The target is threonylcarbamoyl-AMP synthase.

Target sequence: MTPPAVSSGDDLAQAVDALRRGGVVAYPTEAVFGLGCDPHDHAAFARLFALKQRPPTQGVLLIGAEFAHVAPYIDLAATPASALERARASWPGPHTWIFPRAVDVPEWIAGGHAGIALRVTAHPPAAALCRAFGGALVSTSANRHGEPPARRSEDVQHAFPTGIDAILNGETGGLERPTPIRDAITGESVRS

Starting minibinder sequence: MKKQKLSPSRFKLTKKFIEAVVKDEELKEKLLKAYEKGDYDEMEKLMPKLEEELDKYIDEIKKR

The two are predicted to dock like this:
């Protein structure tokens, strides 16, 4: 039996409850459905990447609805003013930037990298989830390694028949491709 | 939303951030209490003031 689709005004509350229980939640983003969890819940993080059958060696994206949701993960002193201005001018929006990471970012979300990938989303269901959760969420495409990412709630259920604790229903934002990732300091695109 | 304590990792990161960014002592105390207890409704209520302090902090550390 699949978990019931989140289908009412309480969809959001159920997704947030799942996140707080250490669950993995699927939700629509700008281009595709993402999988998310509390970035500070190591067990939830491990379950998320076990579902994807892919180690998180490249680090992960954290998504928020307000700059203050993601700012704690940035080494603000080490980040040039021009880099902050460039990223913040693009936000809220479908733009992901890599910043120098703050010292106390958990090792598992840093993936052995000095930087951290962040986005302040304008996509209403994703933003609402972050606000109701009260902070940044892990965001990664809702697919197993090598498979196309889910673009609809039904695609999520097909790709992950078990292991998803809630699905926040809604539409993706209509972007054809996942958003590019750029280095905030250099402005240059990073490999996809 | 129900109050739930933040994990030690989240509280450590958040506390360091608030202590560095927020100059208003009353606001700082309210934010730290809200984060420590996981009072997410209070955190959301305080978000506009936190954003304001964050903007001021960034301006300050980037001026010489």
């Amino acid at each position: 039996m699949t978990p019931p689709a989140v289908s009412s005004g309480d969809d959001l509350a159920q997704a947030v409850d799942a996140l707080r229980r250490g669950g993995v939640v699927a939700y629509p983003t700008e281009a595709v459905f993402g999988l998310g969890c509390d970035p500070h819940d190591h067990a939830a993080f491990a379950r998320l990447f076990a579902l994807k059958q892919r180690p998180p060696t490249q680090g992960v994206l954290l998504i928020g609805a307000e700059f203050a949701h993601v700012a704690p993960y940035i080494d603000l002193a080490a980040t040039p003013a021009s880099a902050l201005e460039r990223a913040r001018a693009s936000w809220p929006g479908p733009h992901t930037w890599i910043f120098p990471r703050a010292v106390d970012v958990p090792e598992w979300i840093a993936g052995g990298h000095a930087g951290i990938a962040l986005r302040v989303t304008a996509h209403p269901p994703a933003a609402a989830l972050c606000r109701a959760f009260g902070g940044a969420l892990v965001s990664t495409s809702a697919n197993r390694h090598g498979e196309p990412p889910a673009r609809r709630s039904e695609d999520v259920q097909h790709a992950f028949p078990t292991g998803i604790d809630a699905i926040l229903n809604g539409e993706t934002g209509g972007l054809e491709r996942p958003t590019p990732i750029r280095d905030a300091i250099t402005g240059e695109s990073v490999r996809s | 939303m129900k109050k739930q304590k933040l994990s030690p990792s989240r509280f450590k990161l958040t506390k360091k951030f608030i202590e560095a960014v927020v100059k208003d002592e009353e606001l700082k105390e309210k934010l730290l209490k809200a984060y420590e207890k996981g009072d997410y409704d209070e955190m959301e209520k305080l978000m506009p003031k936190l954003e304001e302090e964050l903007d001021k902090y960034i301006d300050e550390i980037k001026k010489r």

Nothing here was measured in a lab: the structures are computed, and each effect is judged from a prediction of how well the two chains fit together.

What does Q4M/K12I do to the starting binder? The predicted effect is neutral, so the start remains the incumbent. In the binder's opening loop, methionine rests against the target's R20 as glutamine did. In helix 1, isoleucine gives up K12's salt bridge to the target's D104 and only grazes that residue, which suggests the bridge is dispensable here.

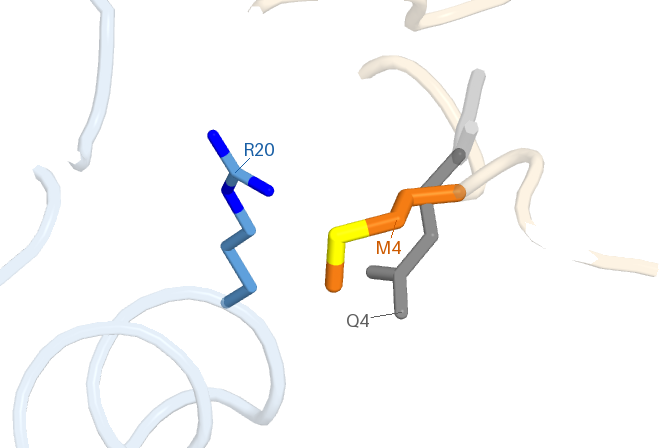
Q4M beside the target's R20, with the old side chain in gray, the new one in orange and target residues in blue. Only one of the repeated predictions is pictured each time, with dashes for its possible hydrogen bonds; the text counts only contacts that most of the models share.

How does E51V, in the binder's helix 3, fare? It is a better predicted binder and becomes the incumbent. The glutamate hydrogen-bonded to the backbone of the target's F67 and A68, but it also held a negative charge near the target's E66. Valine merely brushes A68. Relief from that repulsion probably outweighs the lost hydrogen bonds.

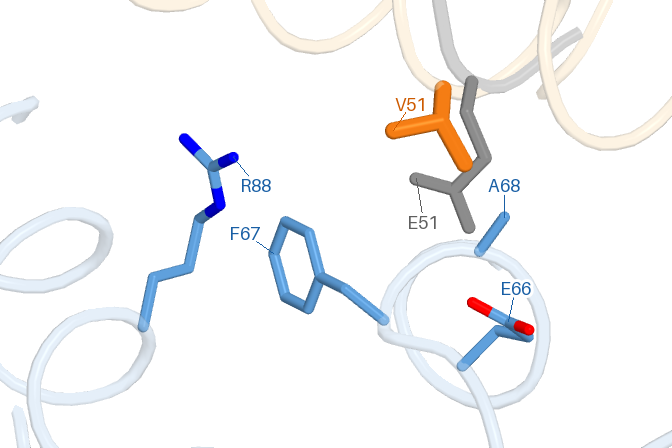
E51V with the target's E66, F67, A68 and R88.

What comes of K16G/M43Q/K62E? The result is a large predicted loss, and the mutant is dropped. Glycine removes K16's salt bridge to the target's D104 and may loosen helix 1. In helix 3, K62E turns a salt bridge with the target's E85 into a meeting of like charges, while position 43 still only skims the target's G134. Either charge change could hurt, but this mutant cannot separate them.

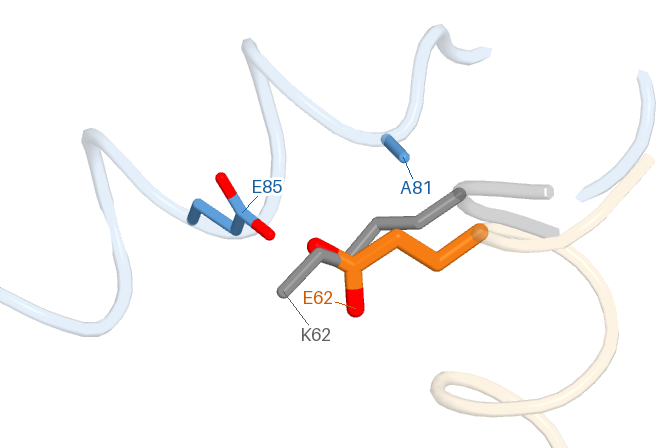
K62E with the target's A81 and E85.

And if the incumbent takes R10E/I58K? The predicted effect is strongly negative, so neither mutation is kept. R10, in helix 1, lay against the target's H40 and hydrogen-bonded to it and to the backbone of G134. I58, in helix 3, nestled against the target's F67 and R88, where a lysine would put a charge beside an aromatic ring and another positive group. The mutant cannot be placed reliably, leaving no new contacts to show which mutation matters.

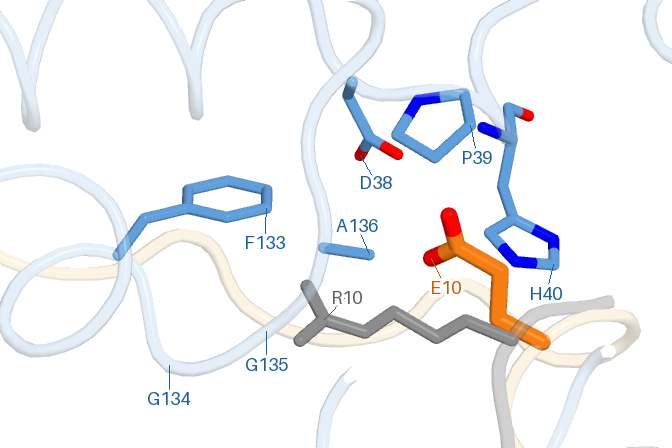
R10E, laid onto the incumbent's pose, near the target's D38, H40, F133 and G134.

Does M1Q, at the binder's N-terminus, make a difference? Predicted binding is essentially unchanged, and the incumbent stands. Methionine only brushed the target's R20, and glutamine finds no lasting partner, so there was probably little to lose.

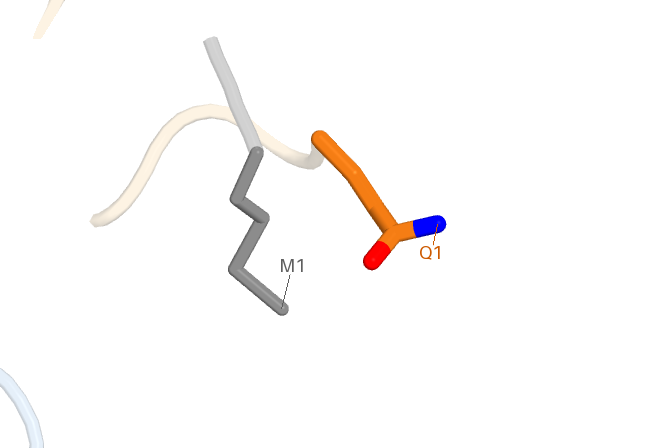
M1Q, with no target residue close enough to draw.

Where does L13F/I61H lead? This mutant is a poorer predicted binder and is set aside. In helix 1, phenylalanine keeps leucine's contacts with the target's H40, P72, Y73 and D104 and also reaches V105. In helix 3, histidine loses isoleucine's contact with the target's A81. The binder shifts, rearranging the hydrogen bonds of its S9 and R10. The bulkier ring at 13 may force that shift, though the lost contact at 61 could equally explain the outcome.

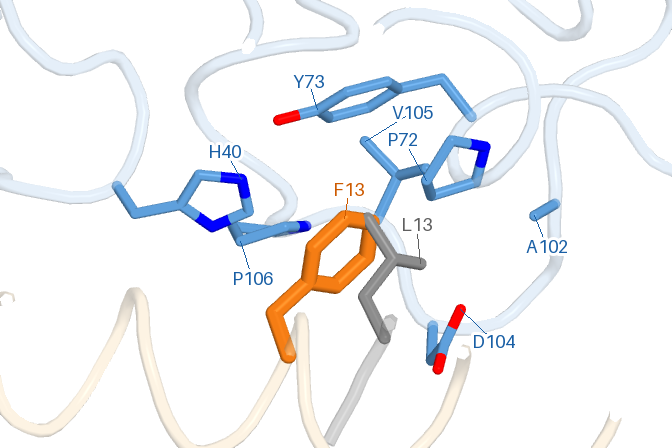
L13F among the target's H40, P72, Y73, D104 and V105.

What happens with Y40D in the binder's helix 3? It brings a large predicted loss and is discarded. Tyrosine lay against the target's R20, and aspartate forms a salt bridge with it instead. The binder's R10 also trades its hydrogen bond to the target's G134 for a salt bridge with D38. The new charge pairs look attractive, but exposed ones often pay little, and they apparently cannot replace the ring's broad packing surface.

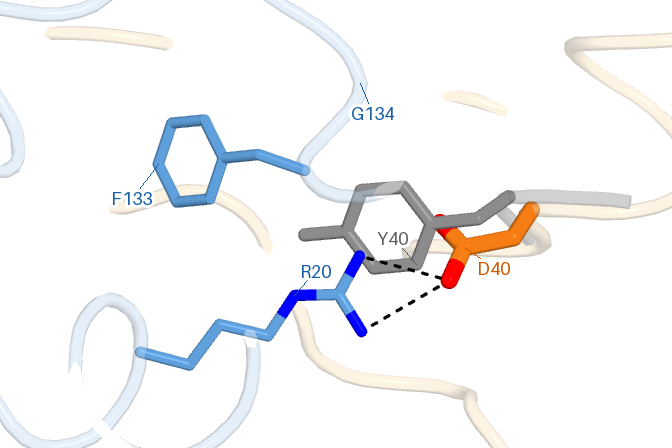
Y40D with the target's R20, F133 and G134.

How about T14I/F17L, both in helix 1? The predicted effect is positive, and this mutant is the new incumbent. Threonine had no lasting contact, whereas isoleucine lightly touches the target's A68 and P72. Leucine keeps phenylalanine's packing on the target's A71 and P72 but no longer reaches L76. Nearby, the binder's S9 meets the target's P106, and R10 pairs with D38. Aliphatic side chains may fit this shallow, nonpolar patch more comfortably, although neither mutation can be credited alone.

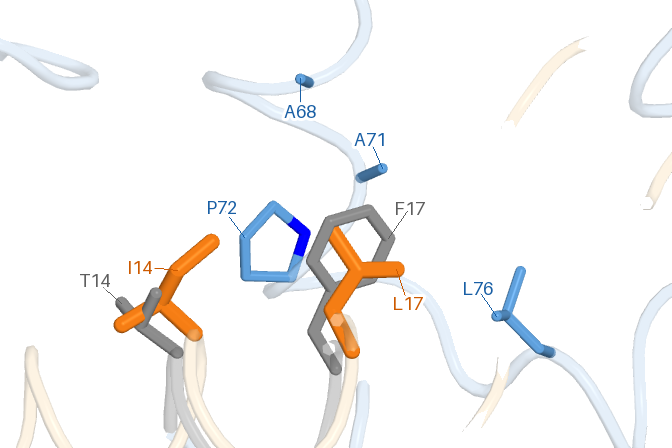
F17L and T14I with the target's A68, A71, P72 and L76.

What follows from K12Q/L13I/I14S, three neighbors in helix 1? The mutant is a far poorer predicted binder, and the incumbent stays. No trustworthy pose emerges, so only the old contacts offer clues. K12 paired with the target's D104, L13 sat against Y73, D104 and V105, and I14 grazed A68 and P72. Since the K12 bridge was given up earlier without apparent cost, suspicion falls more on the altered branching at 13 or the polar serine at 14.

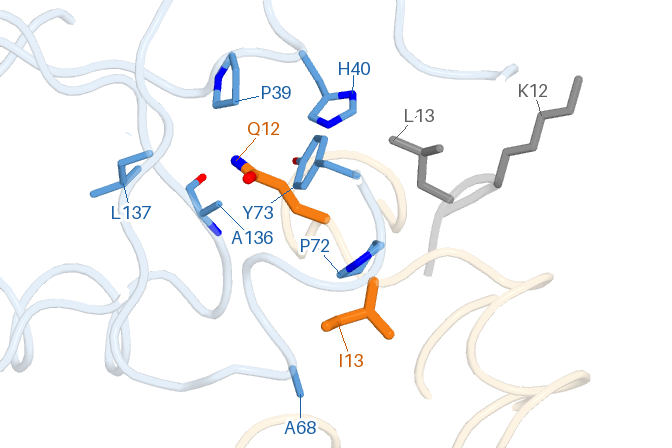
L13I and K12Q, laid onto the incumbent's pose, with the target's H40, P72 and Y73 among the residues drawn.

How does helix 3 respond to D55N/I61K/K62A? The outcome is a predicted gain, and all three mutations pass into the incumbent. At 55, a salt bridge to the target's R88 gives way to hydrogen bonds with the same residue. I61 rested on the target's A81, whereas lysine lies along P80, A81 and L84 and hydrogen-bonds to the backbone of L76. Alanine at 62 gives up most of the packing on A81 and E85 but removes a positive charge near the target's R88. The binder's D59 also no longer sits near the like-charged E85. Wider packing and less repulsion plausibly both help, though their shares are unknown.

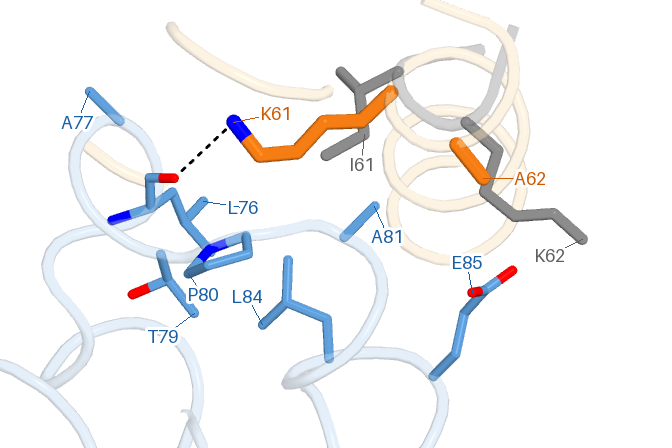
I61K and K62A with the target's L76, P80, A81, L84 and E85.

What is the effect of Q4T in the opening loop? There is no appreciable predicted change, so glutamine stays. It touched the target's R20 and hydrogen-bonded to its backbone, while the shorter threonine makes no steady contact. This loop seems to contribute little.

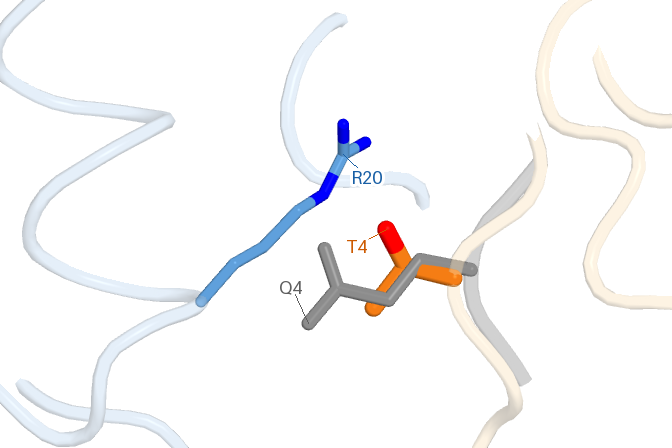
Q4T near the target's R20.

How does the incumbent take L13W/M43L? The predicted effect is sharply negative, and the pair is rejected. Tryptophan spreads over the target's H40, P72, A102 and D104 through P106, but loses leucine's contact with Y73. The binder's R10 loses its backbone hydrogen bond to the target's H40, and K12 parts from D104. Leucine at 43 loses methionine's faint touch on the target's G134. The large ring may gain its contacts by displacing its neighbors, though M43L cannot be cleared.

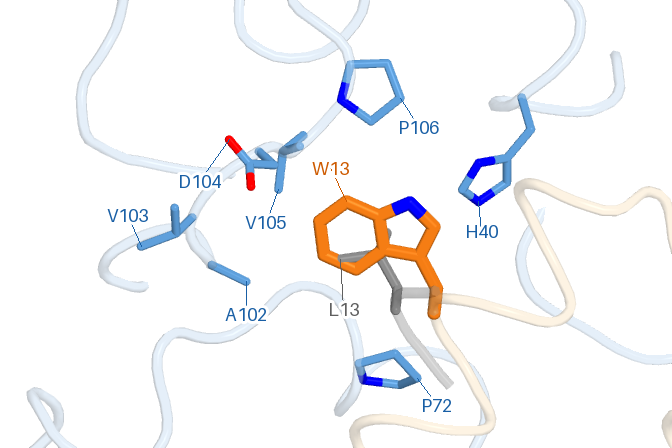
L13W among the target's H40, P72, A102, D104, V105 and P106.

What about M1A at the N-terminus? Predicted binding stays about level, and the incumbent is retained. Alanine loses methionine's glancing contact with the target's R20, just as glutamine did, again suggesting that this position matters little.

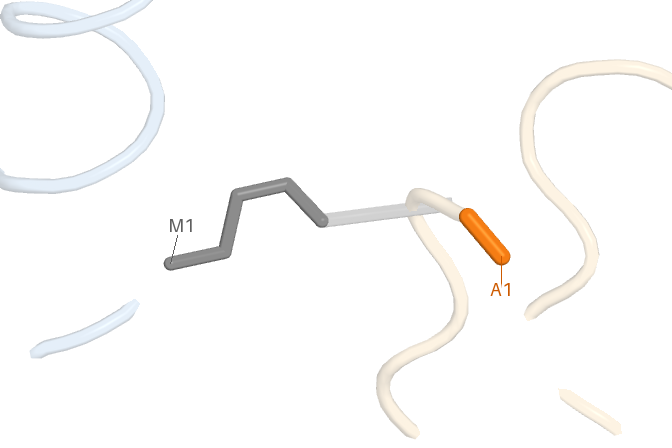
M1A, with the old binder laid onto the new pose and no target residue close enough to draw.

What does Y57F do in helix 3? It is neither a better nor a poorer predicted binder, so tyrosine is kept. Both rings lie against the target's L76, and the binder's K61 adds a hydrogen bond to the backbone of the target's T79 without evident benefit. The hydroxyl appears unnecessary for this nonpolar contact.

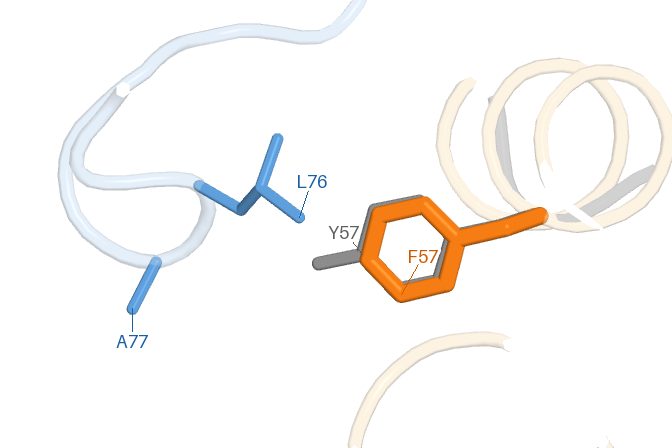
Y57F with the target's L76 and A77.

How does I14V/M43N/D59Q turn out? It gives a predicted loss and is not carried forward. Valine at 14 settles against the target's P72 but leaves A68, and asparagine at 43 loses the light touch on G134. In helix 3, glutamine at 59 gives up aspartate's salt bridge to the target's R88, and the binder's N55 loses its backbone hydrogen bond to that arginine. A weaker hold on R88 is a plausible cause, but the other mutations may contribute.

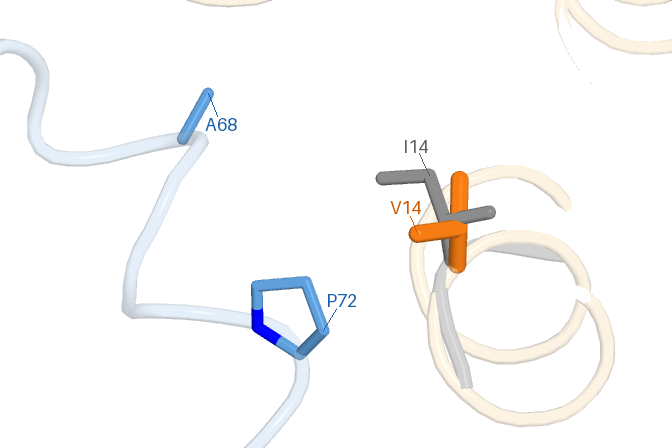
I14V with the target's A68 and P72.

What does R10E do on its own? The predicted effect is negligible, and the incumbent keeps its arginine. Glutamate replaces a salt bridge to the target's D38 with like charges and loses the contacts with F133 and A136. It still packs on the target's H40 and keeps the backbone hydrogen bond to it, which may be what counts here. This points to I58K as the likelier cause of the predicted loss with R10E/I58K, although the surrounding design has changed since then.

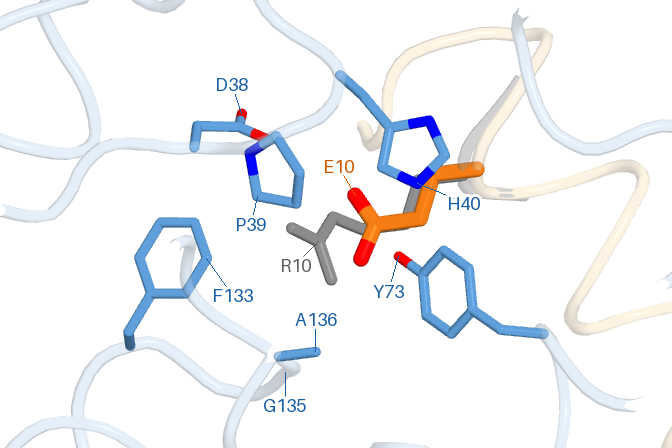
R10E with the target's D38, H40, F133 and A136.

The best design overall carries T14I/F17L/E51V/D55N/I61K/K62A. It is a far better predicted binder than the start, and its interface is modelled with confidence.

Final sequence: MKKQKLSPSRFKLIKKLIEAVVKDEELKEKLLKAYEKGDYDEMEKLMPKLVEELNKYIDEKAKR

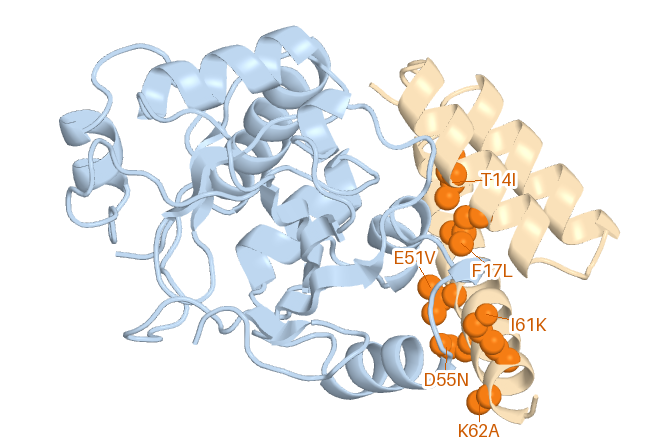
The whole final complex, with the target in pale blue, the binder in pale orange and side chains that differ from the start as orange spheres.

For this target, the predictions favor nonpolar side chains from helices 1 and 3 along its F67, A68, A71, P72, Y73 and L76. In the binder these are L13, L17, M47, L50, L54, I58 and either tyrosine or phenylalanine at 57, with I14 at the edge. M47, L50 and L54 were never varied, so their role rests on the modelled contacts alone. The clearest single-position preferences are tyrosine over aspartate at 40, against the target's R20, and valine over glutamate at 51, near its E66. Evidence from combined mutations also favors N55 and D59 around the target's R88, a long lysine at 61 along P80, A81 and L84, and a small neutral residue at 62.

The predictions argue against an acid at 40 or 51 and, less certainly, against an acid at 62, lysine at 58, glycine at 16 or replacing leucine at 13. Positions 1 and 4, and the charges at 10 and 12, appear forgiving. Here a snug fit seems to count for more than an extra salt bridge.